Engineer: The target is Chromosomal replication initiator DnaA C-terminal domain-containing protein, from Bacteroides.

Target sequence: MNKIIKTVCSHFYMTEGKLKRKTRKREVVLPRQIVMYLAVKHTKLSTDEIGGSLGKSRMTALYSFYKIRDLMKIDKQLEEQVKDMEEELYGR

Starting minibinder: SPSRLERAFERIYRLMVEYGMPELAEPFLAEFRSLSSDADKAELLREGQAVVRAEKRAQELGDPYAGD

Analyst: All structures and changes in binding here are computed predictions, not laboratory measurements.

Engineer: The first step is Glu23Phe, in binder helix 2. The glutamate rests against target Tyr66 and forms a salt bridge with target Arg69. What happens?

Analyst: The modelled interaction stays about the same, so the edit is not kept. Phe23 still meets target Tyr66 but cannot form the salt bridge. Contact between the aromatic rings may make up for that loss.

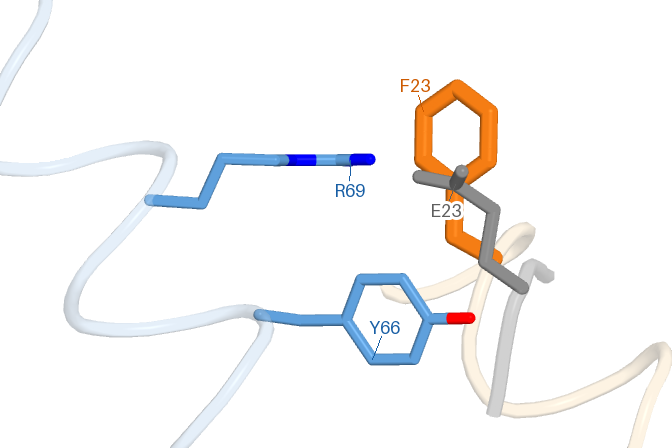
Glu23Phe beside target Tyr66 and Arg69, with the old side chain in gray, the new one in orange and target residues in blue. Here and below, any dashes link polar atoms that lie close in one sampled model; some don't hold up in repeat predictions, and the text doesn't count them.

Engineer: What about Glu55Leu, in helix 3? This glutamate packs against target Tyr63, hydrogen-bonds to it, and pairs with target Lys67.

Analyst: The variant is far less likely to bind, by the model, and is dropped. It has no reliable placement on the target. Leucine can supply neither the hydrogen bond nor the salt bridge, which probably help hold this helix in position.

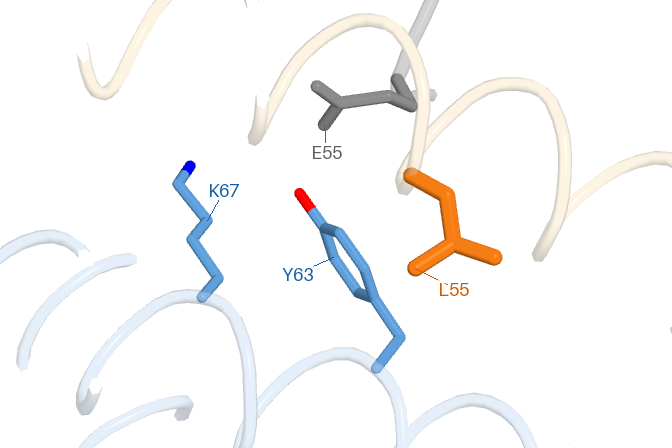
Glu55Leu with target Tyr63 and Lys67.

Engineer: Gly67Ala changes the binder's tail loop, where glycine only grazes target Val29. How does it fare?

Analyst: It is predicted to bind more tightly, and Ala67 enters the parent sequence. The alanine lies against target Arg24 and Val29, although binder Asp68 loses its salt bridge with target Arg32. The added packing, perhaps with a less flexible backbone, seems to outweigh that loss.

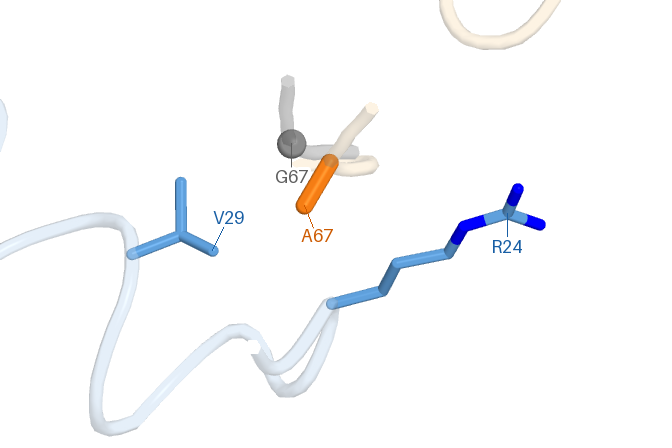
Gly67Ala with target Arg24 and Val29.

Engineer: Next is Glu23Val, again replacing the glutamate that touches target Tyr66 and pairs with target Arg69.

Analyst: This scores below the parent sequence and is set aside. Val23 retains contact with target Tyr66, but the salt bridge goes, as does the packing of binder Ala67 against target Val29. Valine may be too small to compensate as phenylalanine appears to.

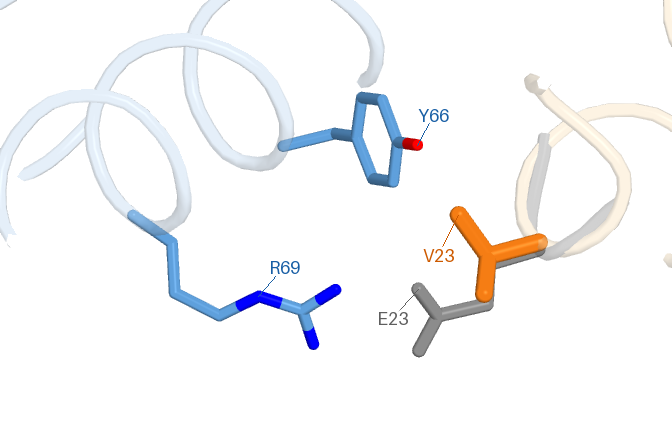
Glu23Val with target Tyr66 and Arg69.

Engineer: And Glu23Lys, reversing the charge beside those same target residues?

Analyst: It is expected to be a weaker binder, so Glu23 stays. Lysine still reaches target Tyr66, but puts a positive charge near target Arg69. Exchanging attraction for repulsion is the likely cost.

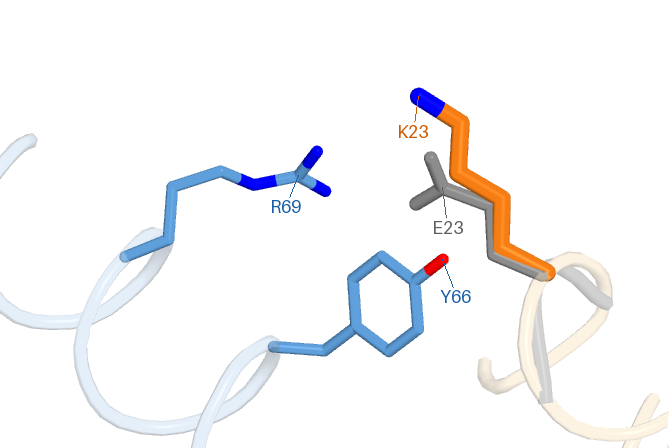
Glu23Lys with target Tyr66 and Arg69.

Engineer: Pro64Phe is in the tail loop. The proline sits against target Leu71, and its backbone hydrogen-bonds to target Lys67. What does this step do?

Analyst: The modelled interaction gets much weaker, and Pro64 is retained. No trustworthy bound arrangement emerges. Proline restricts the backbone and may shape the loop for both contacts, though phenylalanine could also simply be too bulky here.

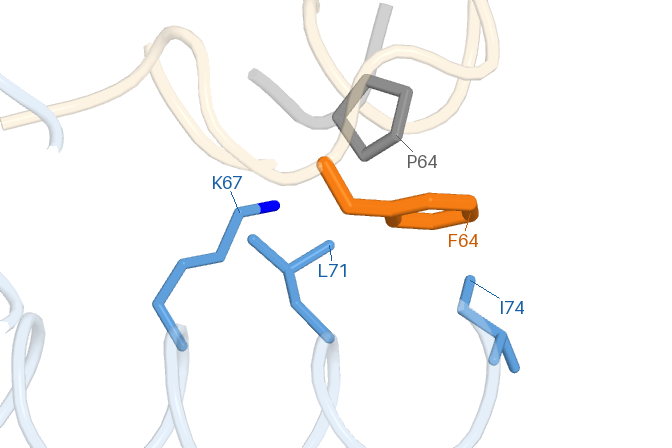
Pro64Phe with target Lys67, Leu71 and Ile74.

Engineer: Now Leu24Pro and Glu47Lys come together. Binder Leu24, in helix 2, contacts target Met59, Leu62 and Tyr63. Binder Glu47, in helix 3, contacts target Ser57 and Met59.

Analyst: The pair scores far below the parent sequence, and neither edit is kept. The model cannot place this binder with confidence. Proline could distort the helix and remove hydrophobic packing, while lysine brings positive charge toward an already basic surface. This step cannot separate those effects.

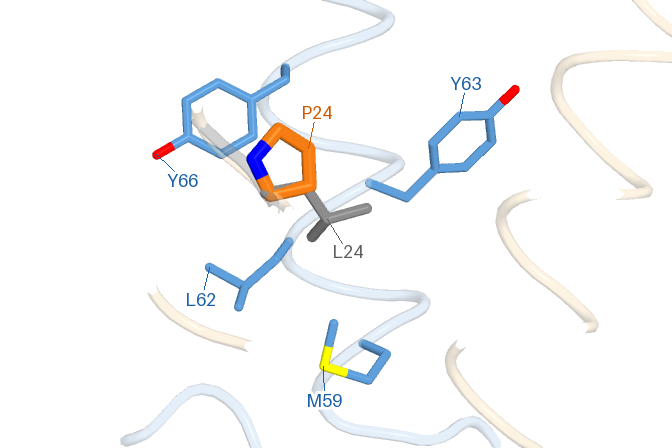
Leu24Pro with target Met59, Leu62, Tyr63 and Tyr66, the variant superimposed on the earlier design's pose.

Engineer: Suppose Glu47Lys, beside target Ser57 and Met59, comes with Asp63Leu instead. That aspartate, in the binder's tail, forms a salt bridge with target Arg26.

Analyst: Predicted binding is much weaker, so this pair is discarded too. Again the binder's position is uncertain. Both edits remove negative charge that probably suits this target. Glu47Lys is common to both pairs, but neither shows its effect alone.

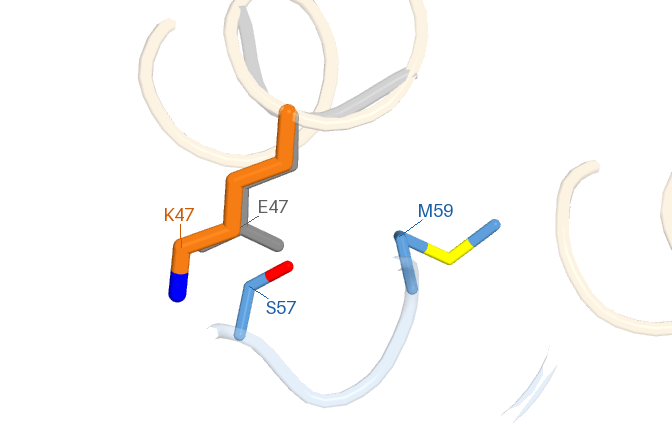
Glu47Lys with target Ser57 and Met59, the variant superimposed on the earlier design's pose.

Engineer: What follows from Pro27Gln, in helix 2, where the proline leans on target Leu62?

Analyst: The modelled interaction gets stronger, and Gln27 joins Ala67 in the parent sequence. Glutamine keeps the contact with target Leu62, and binder Leu24 now reaches target Tyr66. Removing a proline may let the helix settle more favorably against the target.

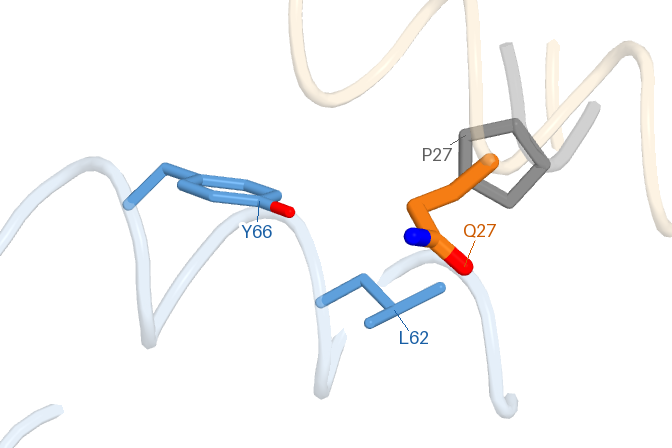
Pro27Gln with target Leu62 and Tyr66.

Engineer: Glu55Leu comes up again on this parent sequence. The glutamate still has its hydrogen bond and packing with target Tyr63, and its salt bridge with target Lys67.

Analyst: It is predicted to bind more weakly and is not kept, though the drop is less severe than before. Leu55 lies against target Tyr63 without either polar link. Target Lys67 gains packing from binder Met21 and a backbone hydrogen bond from binder Ala66, but these apparently cannot replace what glutamate provides.

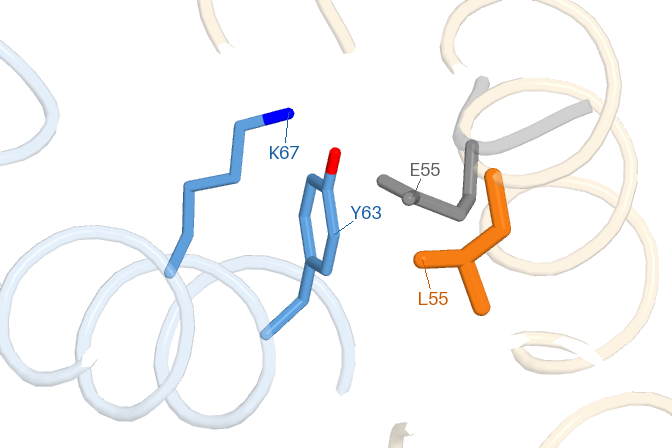
Glu55Leu with target Tyr63 and Lys67.

Engineer: How about Met16Phe, in helix 1? The methionine makes only marginal contact with target Met59.

Analyst: By the model, this variant is less likely to bind, so Met16 remains. Phe16 does pack against target Met59, and the contacts do not explain the decline.

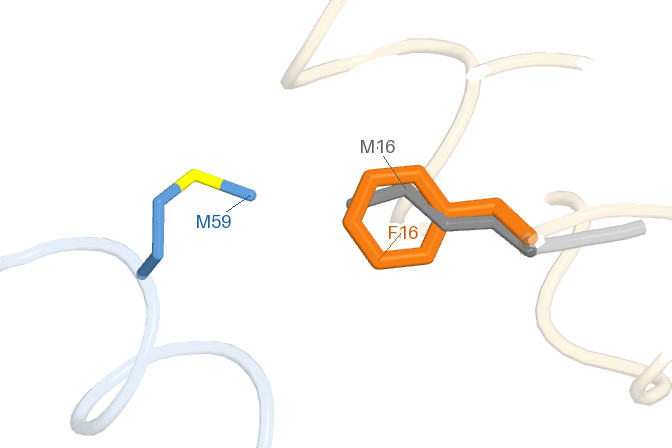
Met16Phe with target Met59.

Engineer: Gly48Trp changes a helix 3 position that also just brushes target Met59. What is the result?

Analyst: It is expected to be a far weaker binder and is dropped. Trp48 contacts target Met59, but binder Leu24, Phe28 and Leu44 all lose their hold on that residue. The large ring probably crowds the methionine out of a hydrophobic pocket that glycine leaves open.

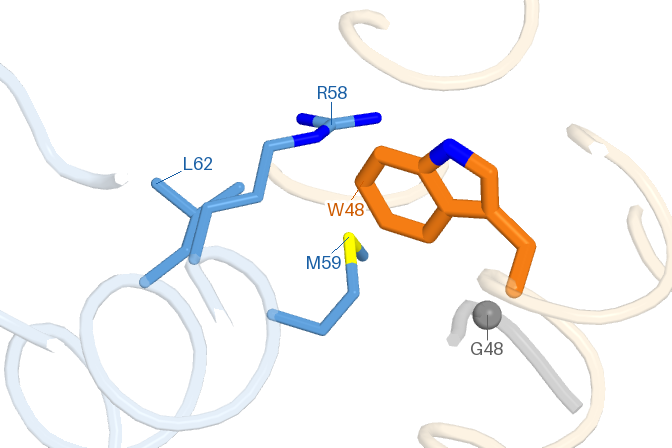
Gly48Trp with target Arg58, Met59 and Leu62.

Engineer: The next step combines Gly48Glu, at that glycine near target Met59, with Glu55His, at the glutamate linked to target Tyr63 and Lys67.

Analyst: Together they score far below the parent sequence, which stays unchanged. There is no dependable complex to inspect. Glu48 might put bulk and charge into the pocket, while His55 lacks the negative charge to pair with target Lys67. Either edit, or both, could be responsible.

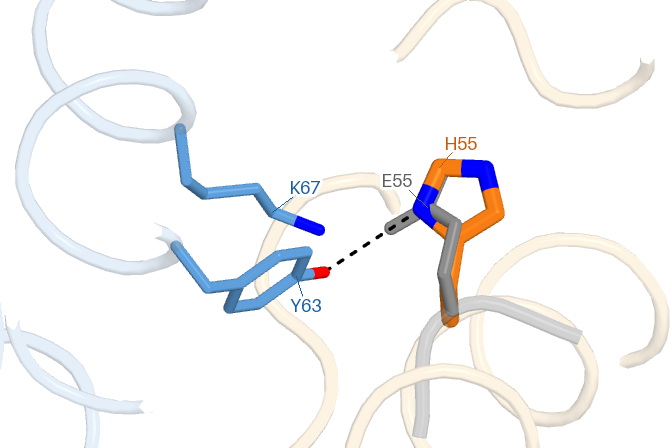
Glu55His with target Tyr63 and Lys67.

Engineer: What does Tyr65Ser do? This tail tyrosine lies against target Arg26, Leu30 and Leu71, and hydrogen-bonds to target Asp75.

Analyst: Predicted binding is essentially unchanged, and the parent sequence keeps Tyr65. Serine only skims target Arg26, Val29, Leu30 and Gln33. The contacts do not explain this tolerance, but the tyrosine seems to contribute less than its appearance suggests.

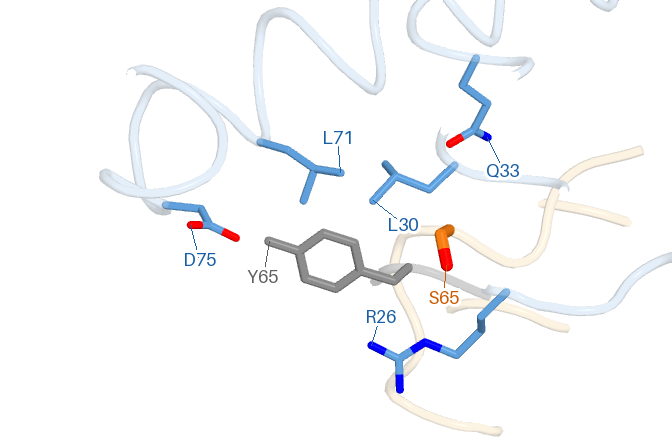
Tyr65Ser with target Arg26, Leu30, Gln33, Leu71 and Asp75.

Engineer: And Gln27Tyr, replacing the helix 2 glutamine that touches target Leu62?

Analyst: It scores about level with the parent sequence, so Gln27 stays. Tyr27 hydrogen-bonds to target Thr47 and contacts target Arg58, Met59 and Leu62, while binder Leu24 loses contact with target Tyr66. The gains and loss may cancel, or the main benefit at this position may come from not having proline.

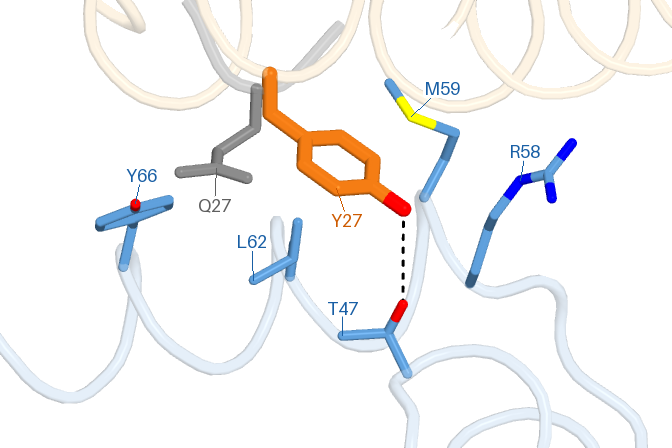
Gln27Tyr with target Thr47, Arg58, Met59, Leu62 and Tyr66.

Engineer: Pro2Met and Ala8Glu come together in helix 1. Neither original residue has a consistent contact with the target.

Analyst: The variant is about as likely to bind, by the model, and neither edit is carried forward. The new residues make no lasting contact either, which probably explains the lack of effect.

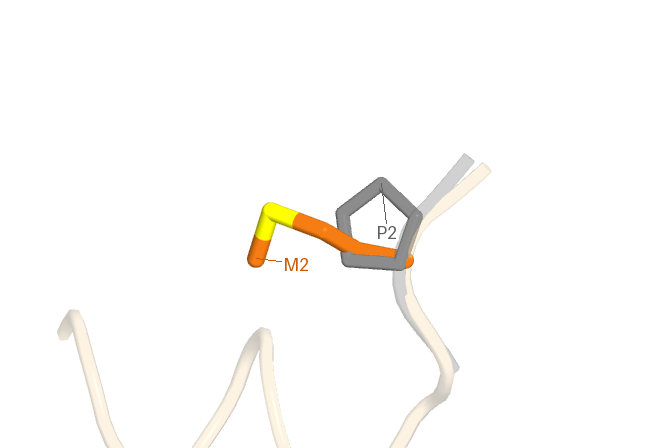
Pro2Met, with no target residue near enough to draw.

Engineer: What about Glu31Leu with Leu35Glu? Binder Glu31, in helix 2, packs against target Arg58 and forms a salt bridge with it. Binder Leu35, in the following loop, has no regular target partner.

Analyst: This variant is expected to be a stronger binder and becomes the parent sequence. Glu35 takes over the salt bridge, while Leu31 lightly touches target Arg58, Met59 and Leu62. The loop may offer a better approach to the arginine, and leucine may suit the nearby hydrophobic patch. Neither edit can be credited alone.

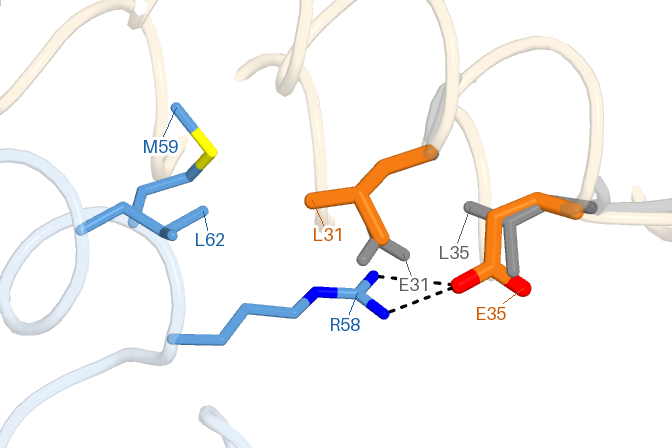
Glu31Leu and Leu35Glu with target Arg58, Met59 and Leu62.

Engineer: Which design comes out best overall?

Analyst: The one carrying Gly67Ala, Pro27Gln, Glu31Leu and Leu35Glu. It is predicted to bind far more tightly than the starting design, with a confidently modelled interface.

Final sequence: SPSRLERAFERIYRLMVEYGMPELAEQFLALFRSESSDADKAELLREGQAVVRAEKRAQELGDPYAAD

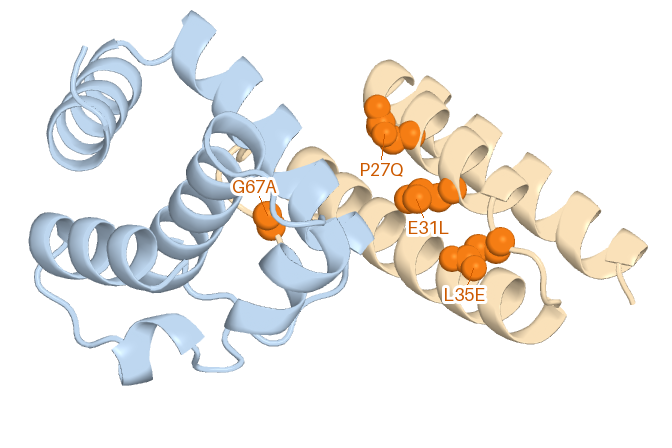
The whole final complex, with the target in pale blue, the binder in pale orange and side chains that differ from the start as orange spheres.

Engineer: So what does this target want from a binder?

Analyst: The predictions favor a hydrophobic center with acidic residues around it. Binder Leu24, Phe28, Leu44 and Val51 surround target Met59, with Gly48 apparently leaving it room. Binder Leu24 also reaches target Leu62, Tyr63 and Tyr66. Large aromatics at binder positions 16 and 48 are disfavored, even though they touch the methionine.

Around that center, binder Glu23 pairs with target Arg69, binder Glu35 and Glu47 with target Arg58, and binder Glu55 with target Lys67. The case for an acid is clearest at position 55. Position 23 also tolerates phenylalanine, whereas valine and lysine weaken predicted binding. In the tail, binder Asp63 pairs with target Arg26, and binder Asp68 ends up paired with target Arg32 and Lys56, though neither aspartate is edited alone.

Backbone preferences depend on location. The predictions favor glutamine or tyrosine over proline at helical position 27, but proline over phenylalanine at loop position 64. They prefer alanine to glycine at 67, although its packing is not among the final design's steady contacts, and accept tyrosine or serine at 65. Above all, they favor leaving space for target Met59 and keeping acidic partners for the target's arginines and lysines.